Substitutions in a minibinder against a bacterial cysteine methyltransferase

The target is a bacterial cysteine methyltransferase with this sequence: MKTEHHSTLHQRIFDLVEAIPAGKVATYGQIGAIVGGCSGRIVGFALASLRYTEDRQVPWQRVINRQGKISLTGPDAALQRALLEDEGVRFDTEGVIDLAEFGWKT

The starting design is a helical minibinder of 93 residues: GPTAEEIVRALAEFVKEKVEDRERLKEAIRAAREEFADEDEDDTGFPFMKTEAGYLILDILHAYEDEIRERYGEDAEDVPFENFDEFVELLLQ

Modelled complex:
């Protein structure tokens, strides 16, 4: 059985991301700061590692960069945008999400 | 216990040992670094990990995660990503 053995830090990241409501977003830095002891880079690594996680539905699409933009490229970026739009999140003409409207308030 | 530097070096050697095609990995690393040269920590989703280089590295670390954790500690796999420039330079050697 190939499931990722997630460290305690990765589990805390996933738990927090799962708490983001549909239709809201958080930044990588925001997640790292609340979890504590990790950078936005480690948050991104943990979310990338989800491709090895067969049974867990972490809403990774709800995490974006601090400019309010999707930082991924190509098909992954298109998927993230489609998932967020299905949740009611809007992008402006520059691809920016208004964090005042859609940012998760903790 | 091992230092962060010791873990970074050990895992770089481990990845180099297990990868099927060392030159493919090195070329993939160079391409990813060029594509994301301006990435900073506050602006990251760590898109390097969504490139061929990232997949090659993650596939190895995932495939051997139990051995790595037993040998170097439960959080050893995070150490290279907190010391990523050094880790990548070692992979390019």
């Amino acid at each position: 059985m190939k499931t990722e053995h997630h460290s305690t830090l990765h589990q805390r990241i996933f738990d927090l991301v799962e708490a983001i409501p549909a239709g809201k977003v958080a930044t990588y830095g925001q997640i790292g700061a609340i979890v504590g002891g990790c950078s936005g880079r480690i948050v991104g690594f943990a979310l990338a590692s989800l491709r090895y996680t067969e049974d867990r539905q972490v809403p990774w699409q709800r995490v974006i960069n601090r400019q309010g933009k999707i930082s991924l490229t190509g098909p992954d970026a298109a998927l993230q945008r489609a998932l967020l739009e299905d949740e009611g999140v809007r992008f402006d003409t520059e691809g920016v999400i208004d964090l005042a409207e859609f940012g998760w308030k903790t | 216990g091992p230092t962060a530097e010791e873990i970074v070096r050990a895992l770089a050697e481990f990845v180099k040992e297990k990868v099927e095609d060392r030159e493919r990995l090195k070329e993939a690393i160079r391409a990813a670094r060029e594509e994301f040269a301006d990435e900073d920590e506050d602006d990251t989703g760590f898109p390097f990990m969504k490139t061929e280089a990232g997949y090659l590295i993650l596939d190895i670390l995932h495939a051997y995660e139990d051995e790595i954790r037993e040998r170097y500690g439960e959080d050893a796999e995070d150490v290279p990503f907190e010391n990523f420039d050094e880790f990548v330079e070692l992979l390019l050697q």

All structures and binding effects described here are computed predictions, not experimental measurements. Residues belong to the binder unless marked as the target's.

The design rests against the target's helical stretch from Gly40 to Tyr52. From binder helix 3, Phe46 lies against target Arg41, Gly44 and Phe45, and Lys50 against target Ala48 and Leu72. In helix 4, Tyr55 leans on target Arg51, Leu58 and His62 meet target Tyr52, and Asp59 forms a salt bridge with target Arg51 and hydrogen bonds with target Tyr52. In helix 5, Asp78 hydrogen-bonds to target His10, Phe81 touches target Phe45, and Glu82 touches target Ile42. This design is the first running best.

1. The first mutant has proline in place of Glu41, which grazes target Gly40 and Arg41 from helix 3, and leucine in place of Val88, which makes no lasting target contact from helix 6. Probably, the pair leaves the binder holding the target far more tightly, as modelled, and both are carried forward. Pro41 and Asp42 now rest against target Arg41, and Glu82 hydrogen-bonds to target Ser39. Proline may steady the start of its helix, but its effect cannot be separated from that of Leu88.

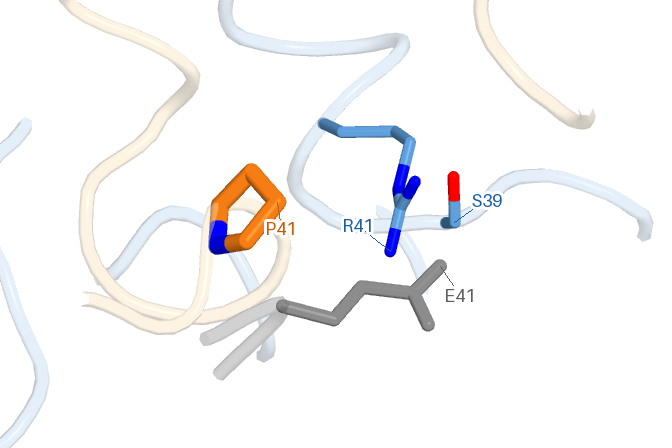
Proline in place of Glu41 near target Ser39 and Arg41, with the old side chain gray, the new one orange and target residues blue. Dashes in these pictures mark polar contacts in a single prediction; the discussion ignores those that don't recur across predictions.

2. Glutamate goes in place of Ala63, a helix 4 residue without a stable target contact. The prediction places this mutant below the running best. Glu63 does not engage the target either, yet Asp42 loses packing and a hydrogen bond with target Arg41. The cost is presumably indirect.

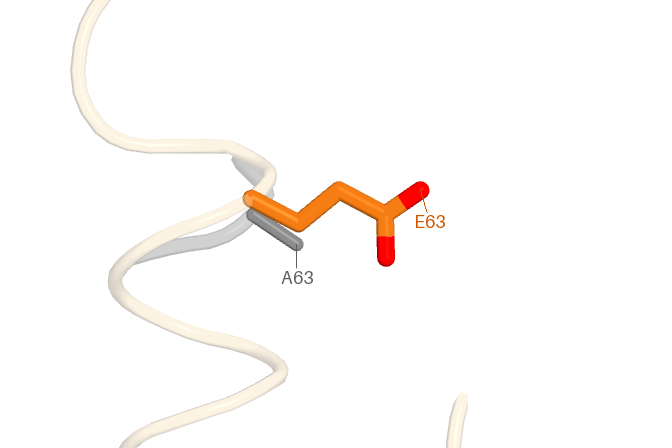
Glutamate in place of Ala63, with no target residue near enough to draw.

3. This mutant has glutamate in place of Asp78, which hydrogen-bonds to target His10 and now also touches target Ile42. Predicted affinity is compromised. Glu78 bonds to target Ser7 and His10 and trades target Ile42 for Phe45. These contacts do not explain the decline.

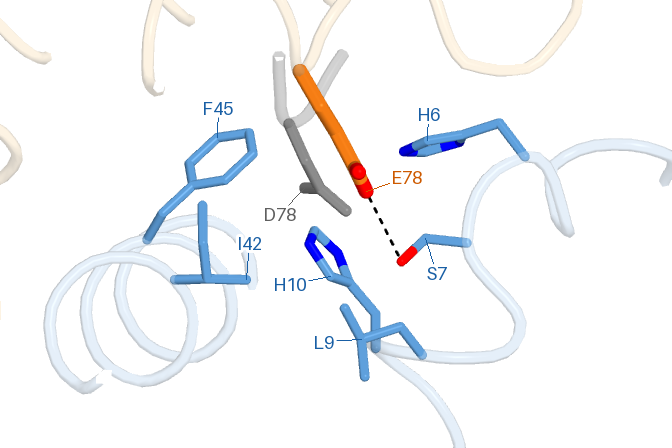
Glutamate in place of Asp78, with target His6, Ser7, Leu9, His10, Ile42 and Phe45.

4. Next comes tyrosine in place of the same Asp78, beside target His10 and Ile42. It is worth a look because it greatly impairs predicted binding. Tyr78 spreads over target Leu9, His10, Ile42 and Phe45 and still hydrogen-bonds to the histidine, but Asp42 loses contacts with target Arg41. Accommodating the ring may disturb helix 3, so a gain in local contact can mislead.

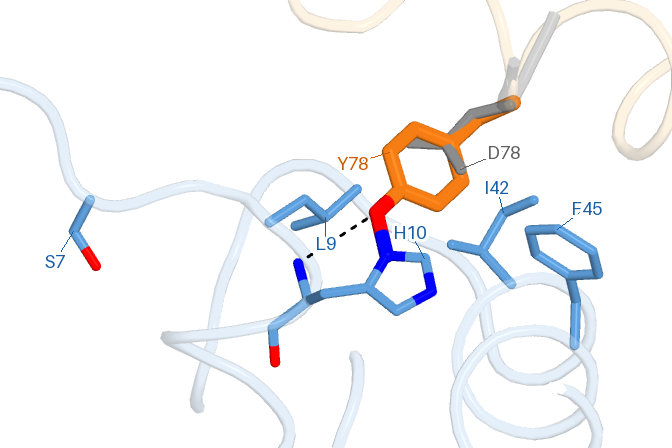
Tyrosine in place of Asp78, with target Ser7, Leu9, His10, Ile42 and Phe45.

5. Leucine goes in place of Pro41, proline in place of Asp42 and histidine in place of Arg69. Pro41 touches target Arg41, Asp42 forms a salt bridge with it, and Arg69 in helix 4 bonds to the backbone of target Glu4 and His5. In predicted binding, this mutant is severely impaired. Leu41 and Pro42 only skim the arginine, and His69 finds no regular partner. The lost charge pair is a plausible cause, though any of the substitutions could contribute.

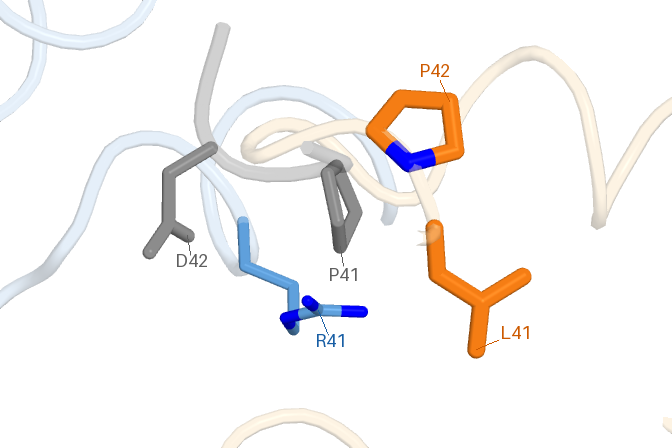
Leucine in place of Pro41 and proline in place of Asp42 near target Arg41, with the old binder laid onto the new pose.

6. The binder is altered by tryptophan in place of Met49, which brushes target Phe45 and Ala48 from helix 3. Its modelled grip is thereby loosened. Trp49 settles against target Phe45, while Asp78 and Glu82 let go of target Ile42. The bulky ring may interfere with the seating of helix 5.

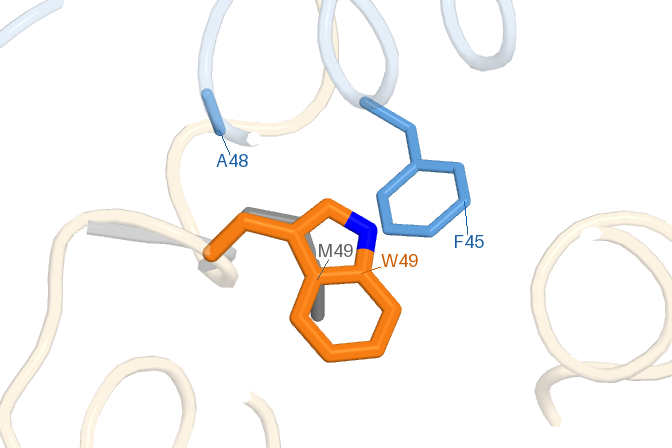
Tryptophan in place of Met49, beside target Phe45 and Ala48.

7. This mutant has methionine in place of Pro41, alanine in place of Glu65 and isoleucine in place of Phe81. The old residues touch target Arg41, His5 and Phe45, respectively. The set is expected to leave binding about as tight, and it is not kept. Met41 still meets target Arg41, Ala65 in helix 4 loses the hydrogen bond to target His5, and Ile81 reaches target Arg41, Ile42 and Phe45. Gains and losses may cancel.

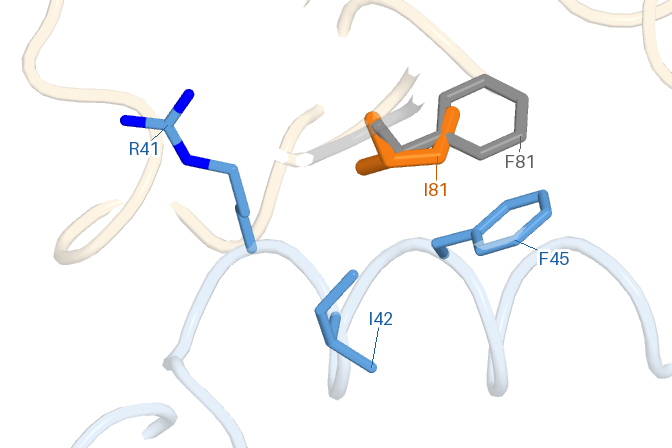
Isoleucine in place of Phe81, with target Arg41, Ile42 and Phe45.

8. Glutamate goes in place of Thr44, which sits against target Ser71 in helix 3's contact patch and bonds to it through the backbone. The computation puts this far below the running best. Glu44 keeps that bond and adds one to target Asn65, but Asp42 loses its packing on target Arg41, and Asp43 its bond to the backbone of target Arg66. A longer, charged side chain probably unsettles its acidic neighbours.

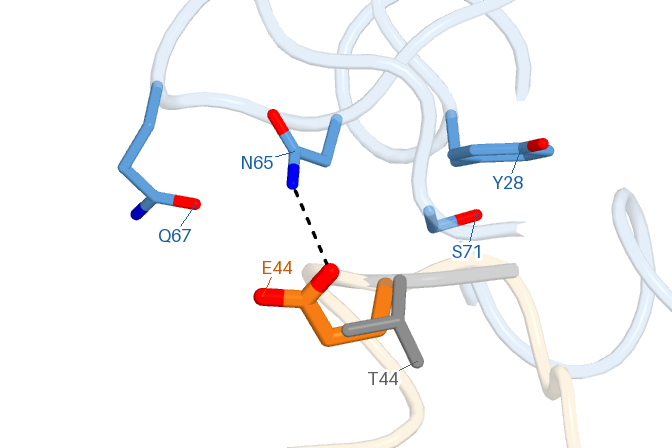
Glutamate in place of Thr44, with target Tyr28, Asn65, Gln67 and Ser71.

9. Here valine stands in place of Glu35, arginine in place of Gly45 and aspartate in place of Glu65. Glu35 in helix 2 grazes target Thr73, Gly45 in helix 3 lightly meets target Tyr28, Gly40, Gly44 and Phe45, and Glu65 bonds to target His5. Computed affinity is heavily compromised. Val35 has no lasting contact and Asp65 pairs with target Lys2. Arg45 comes close to target Arg41, which loses contacts with Pro41 and Asp42. Bulk and charge repulsion at position 45 are likely culprits, although that substitution is not tested alone.

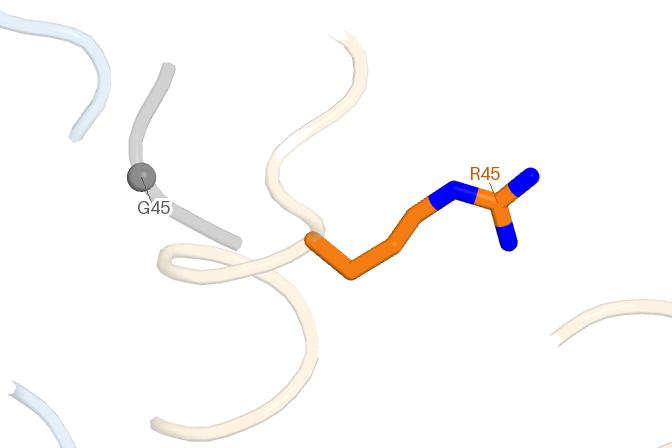
Arginine in place of Gly45, with the old binder laid onto the new pose and no target residue near enough to draw.

10. Next comes lysine in place of Tyr55, which leans on target Arg51. It is worth a look because it improves predicted binding, and it becomes the running best. Lys55 hardly reaches target Arg51 and Tyr52, but the binder repositions. Asp42 now engages target Gly40 and bonds backbone to backbone with target Arg41, while it and Pro41 stop packing on that arginine. Lysine has no charge attraction to arginine, so the benefit may come from the new seating.

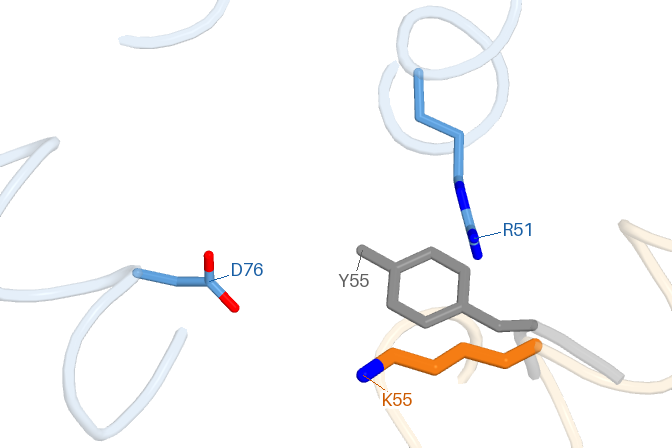
Lysine in place of Tyr55, with target Arg51 and Asp76.

11. Glutamate is tried in place of Asp78 on this new background, where the aspartate bonds to target Ser7. The substitution is predicted to leave the binder attached far less tightly. Glu78 keeps that bond and adds contacts with target His10 and Phe45, but the binder moves and Asp42 loses its new hold on target Gly40 and Arg41. That movement may outweigh the local gain.

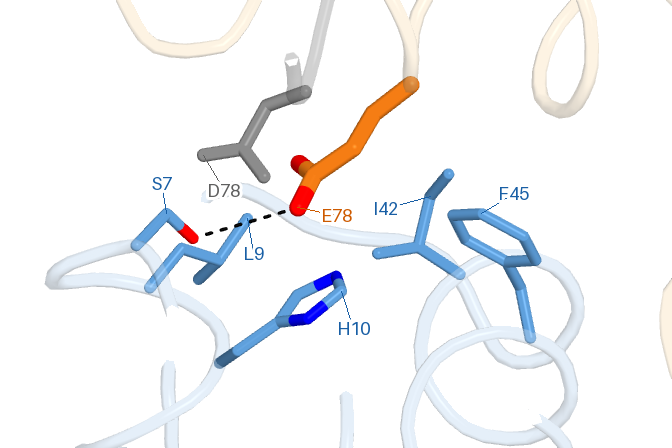
Glutamate in place of Asp78, with target Ser7, Leu9, His10, Ile42 and Phe45.

12. Leucine goes in place of Phe46, which by now nestles among target Tyr28, Gly44, Leu47, Ala48, Trp60 and Leu72. The prediction places it about level with the running best, and Phe46 stays. Leu46 keeps all those partners except target Trp60, while Lys50 loses its salt bridge to target Asp76. This largely hydrophobic pocket seems to accept a nonpolar side chain without a ring.

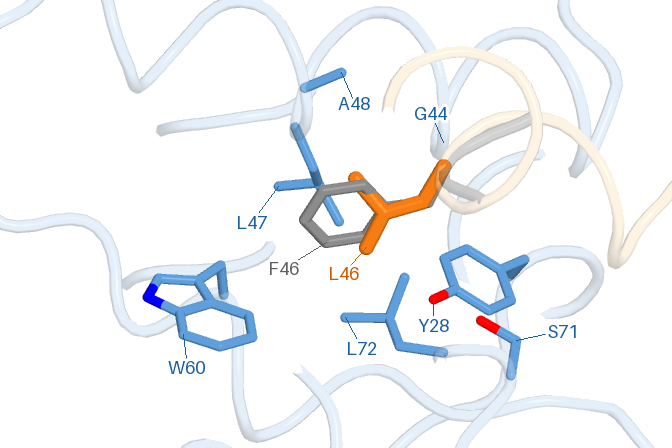
Leucine in place of Phe46, with target Tyr28, Gly44, Leu47, Ala48, Trp60, Ser71 and Leu72.

13. This mutant has glycine in place of Arg69, which touches and hydrogen-bonds to target His5. Predicted affinity is essentially unaltered, and Arg69 stays. Gly69 makes no persistent contact, which suggests that this interaction with a loop near the target's N-terminus contributes little.

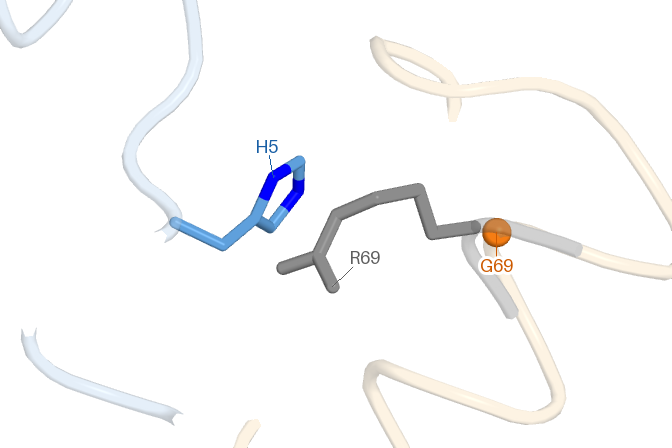
Glycine in place of Arg69, near target His5.

14. Methionine goes in place of Lys55, which only brushes target Arg51 and Tyr52. It deserves a look because it sharply weakens modelled binding. Met55 lies against target Arg51 as tyrosine did, the binder shifts, and Asp42 loses its bonds to target Gly40 and Arg41. This supports the idea that position 55 influences how the whole binder sits.

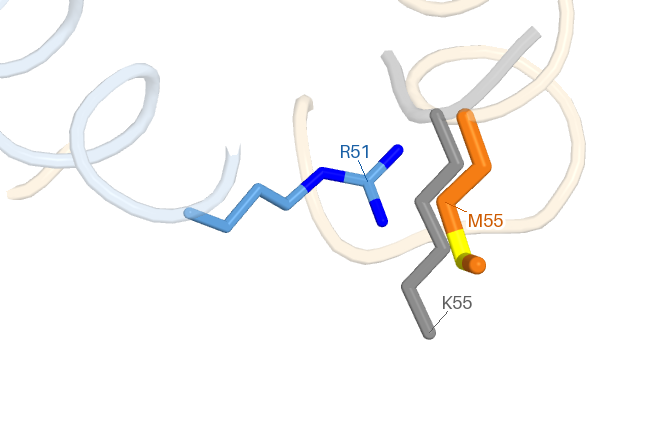
Methionine in place of Lys55, beside target Arg51.

15. Methionine in place of Pro2, a loop residue with no regular target partner, accompanies glutamate in place of Asp78, which bonds to target Ser7. In predicted binding, the mutant is impaired. Met2 stays unengaged and Glu78 rests on target His10 without the serine bond, while Asp42 loses its bond to target Gly40. Those losses may matter, but the blame cannot be divided between the substitutions.

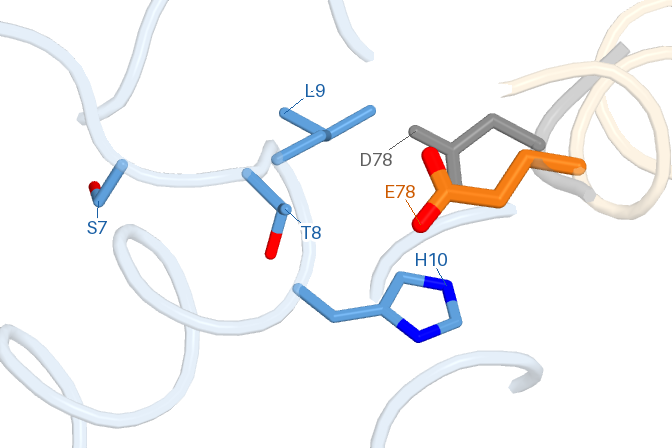
Glutamate in place of Asp78, with target Ser7, Thr8, Leu9 and His10.

16. The binder is altered by glutamate in place of Ala63, which has no stable target contact, and leucine in place of Phe81, which touches target Phe45. Its computed grip is greatly loosened. Glu63 finds no partner and Leu81 reaches target Arg41, Ile42 and Phe45, but the binder shifts and Asp40 loses its salt bridge to target Arg66. Glu63 was unfavorable alone on an earlier background, so leucine need not be the cause.

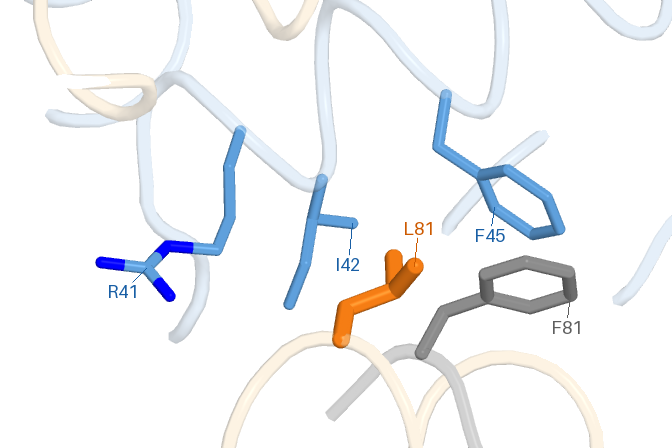
Leucine in place of Phe81, with target Arg41, Ile42 and Phe45.

17. Valine goes in place of Asp75, a loop residue that hydrogen-bonds to the backbone of target Thr8. The mutant is expected to bind much less tightly. Val75 has no lasting target contact, and its side chain cannot hydrogen-bond. The aspartate may tether this edge of the interface or help shape its own loop.

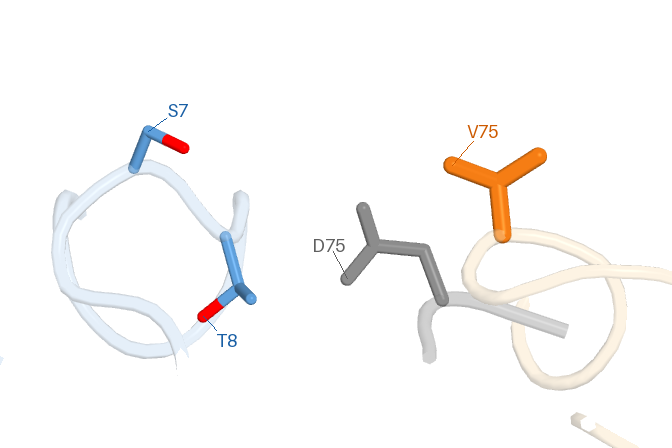
Valine in place of Asp75, near target Ser7 and Thr8.

18. This mutant has tryptophan in place of Phe84, which lies against target Arg41 and Phe45 from helix 6. The computation places it far below the running best. Trp84 only skims the arginine, the binder moves, and Asp40 and Asp42 lose contacts with target Arg66 and Gly40, respectively. The larger ring probably does not fit where phenylalanine sits.

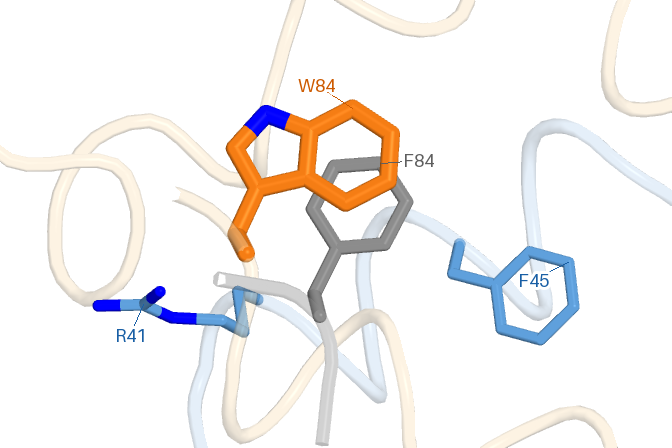
Tryptophan in place of Phe84, with target Arg41 and Phe45.

19. Alanine goes in place of Pro47, glutamate in place of Asp78 and alanine in place of Pro80. Pro47 in helix 3 touches target Ser71 and Leu72, Asp78 bonds to target Ser7, and Pro80 in helix 5 has no regular target partner. Predicted affinity is improved, and all three are kept. Ala47 retains target Leu72, Glu78 meets target Leu9, and Ala80 remains unengaged. Pro41 regains target Arg41, and Asp43 forms a salt bridge with target Arg66. Since Glu78 was unfavorable before, replacing the prolines may relax the helices enough to accommodate or offset it, but no mutant isolates this.

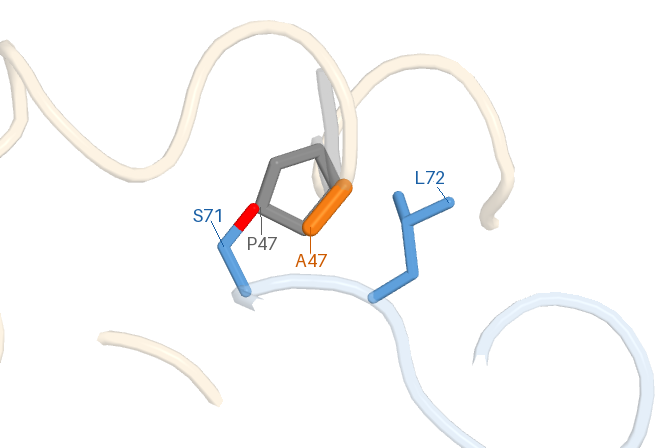
Alanine in place of Pro47, beside target Ser71 and Leu72.

That mutant is the overall best, with a confidently modelled interface and far better predicted binding than the start. It carries Pro41, Ala47, Lys55, Glu78, Ala80 and Leu88: GPTAEEIVRALAEFVKEKVEDRERLKEAIRAAREEFADEDPDDTGFAFMKTEAGKLILDILHAYEDEIRERYGEDAEEVAFENFDEFLELLLQ

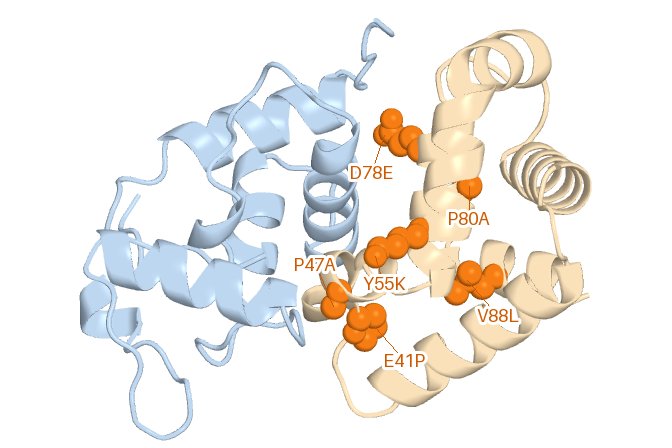
The final complex, with the target pale blue, the binder pale orange and side chains that differ from the start as orange spheres.

Against this target, the predictions favor a hydrophobic center bordered by acidic side chains. Position 46 suits phenylalanine or leucine in the pocket around target Tyr28, Leu47 and Leu72. Met49, Phe81 and Phe84 cover target Phe45, while Leu58 and His62 meet target Tyr52. Around them, Asp40 and Asp43 pair with target Arg66, Asp59 with target Arg51 and Asp85 with target Arg41, and Lys50 supplies the opposite charge for target Asp76. These pairs appear in the model but are not tested by substitution.

The predictions also favor lysine over tyrosine or methionine at position 55, despite the nearby positive charge of target Arg51, and favor keeping Thr44, Ala63 and Asp75. Pro41 with Leu88, and Ala47 with Glu78 and Ala80, are supported only as sets. The substitutions to avoid are tryptophan at 49 or 84, glutamate or tyrosine alone at 78 and, less certainly, proline at 42 or arginine at 45. Added local contact often accompanies weaker predicted binding, so each side chain is best judged by how the whole binder sits afterward.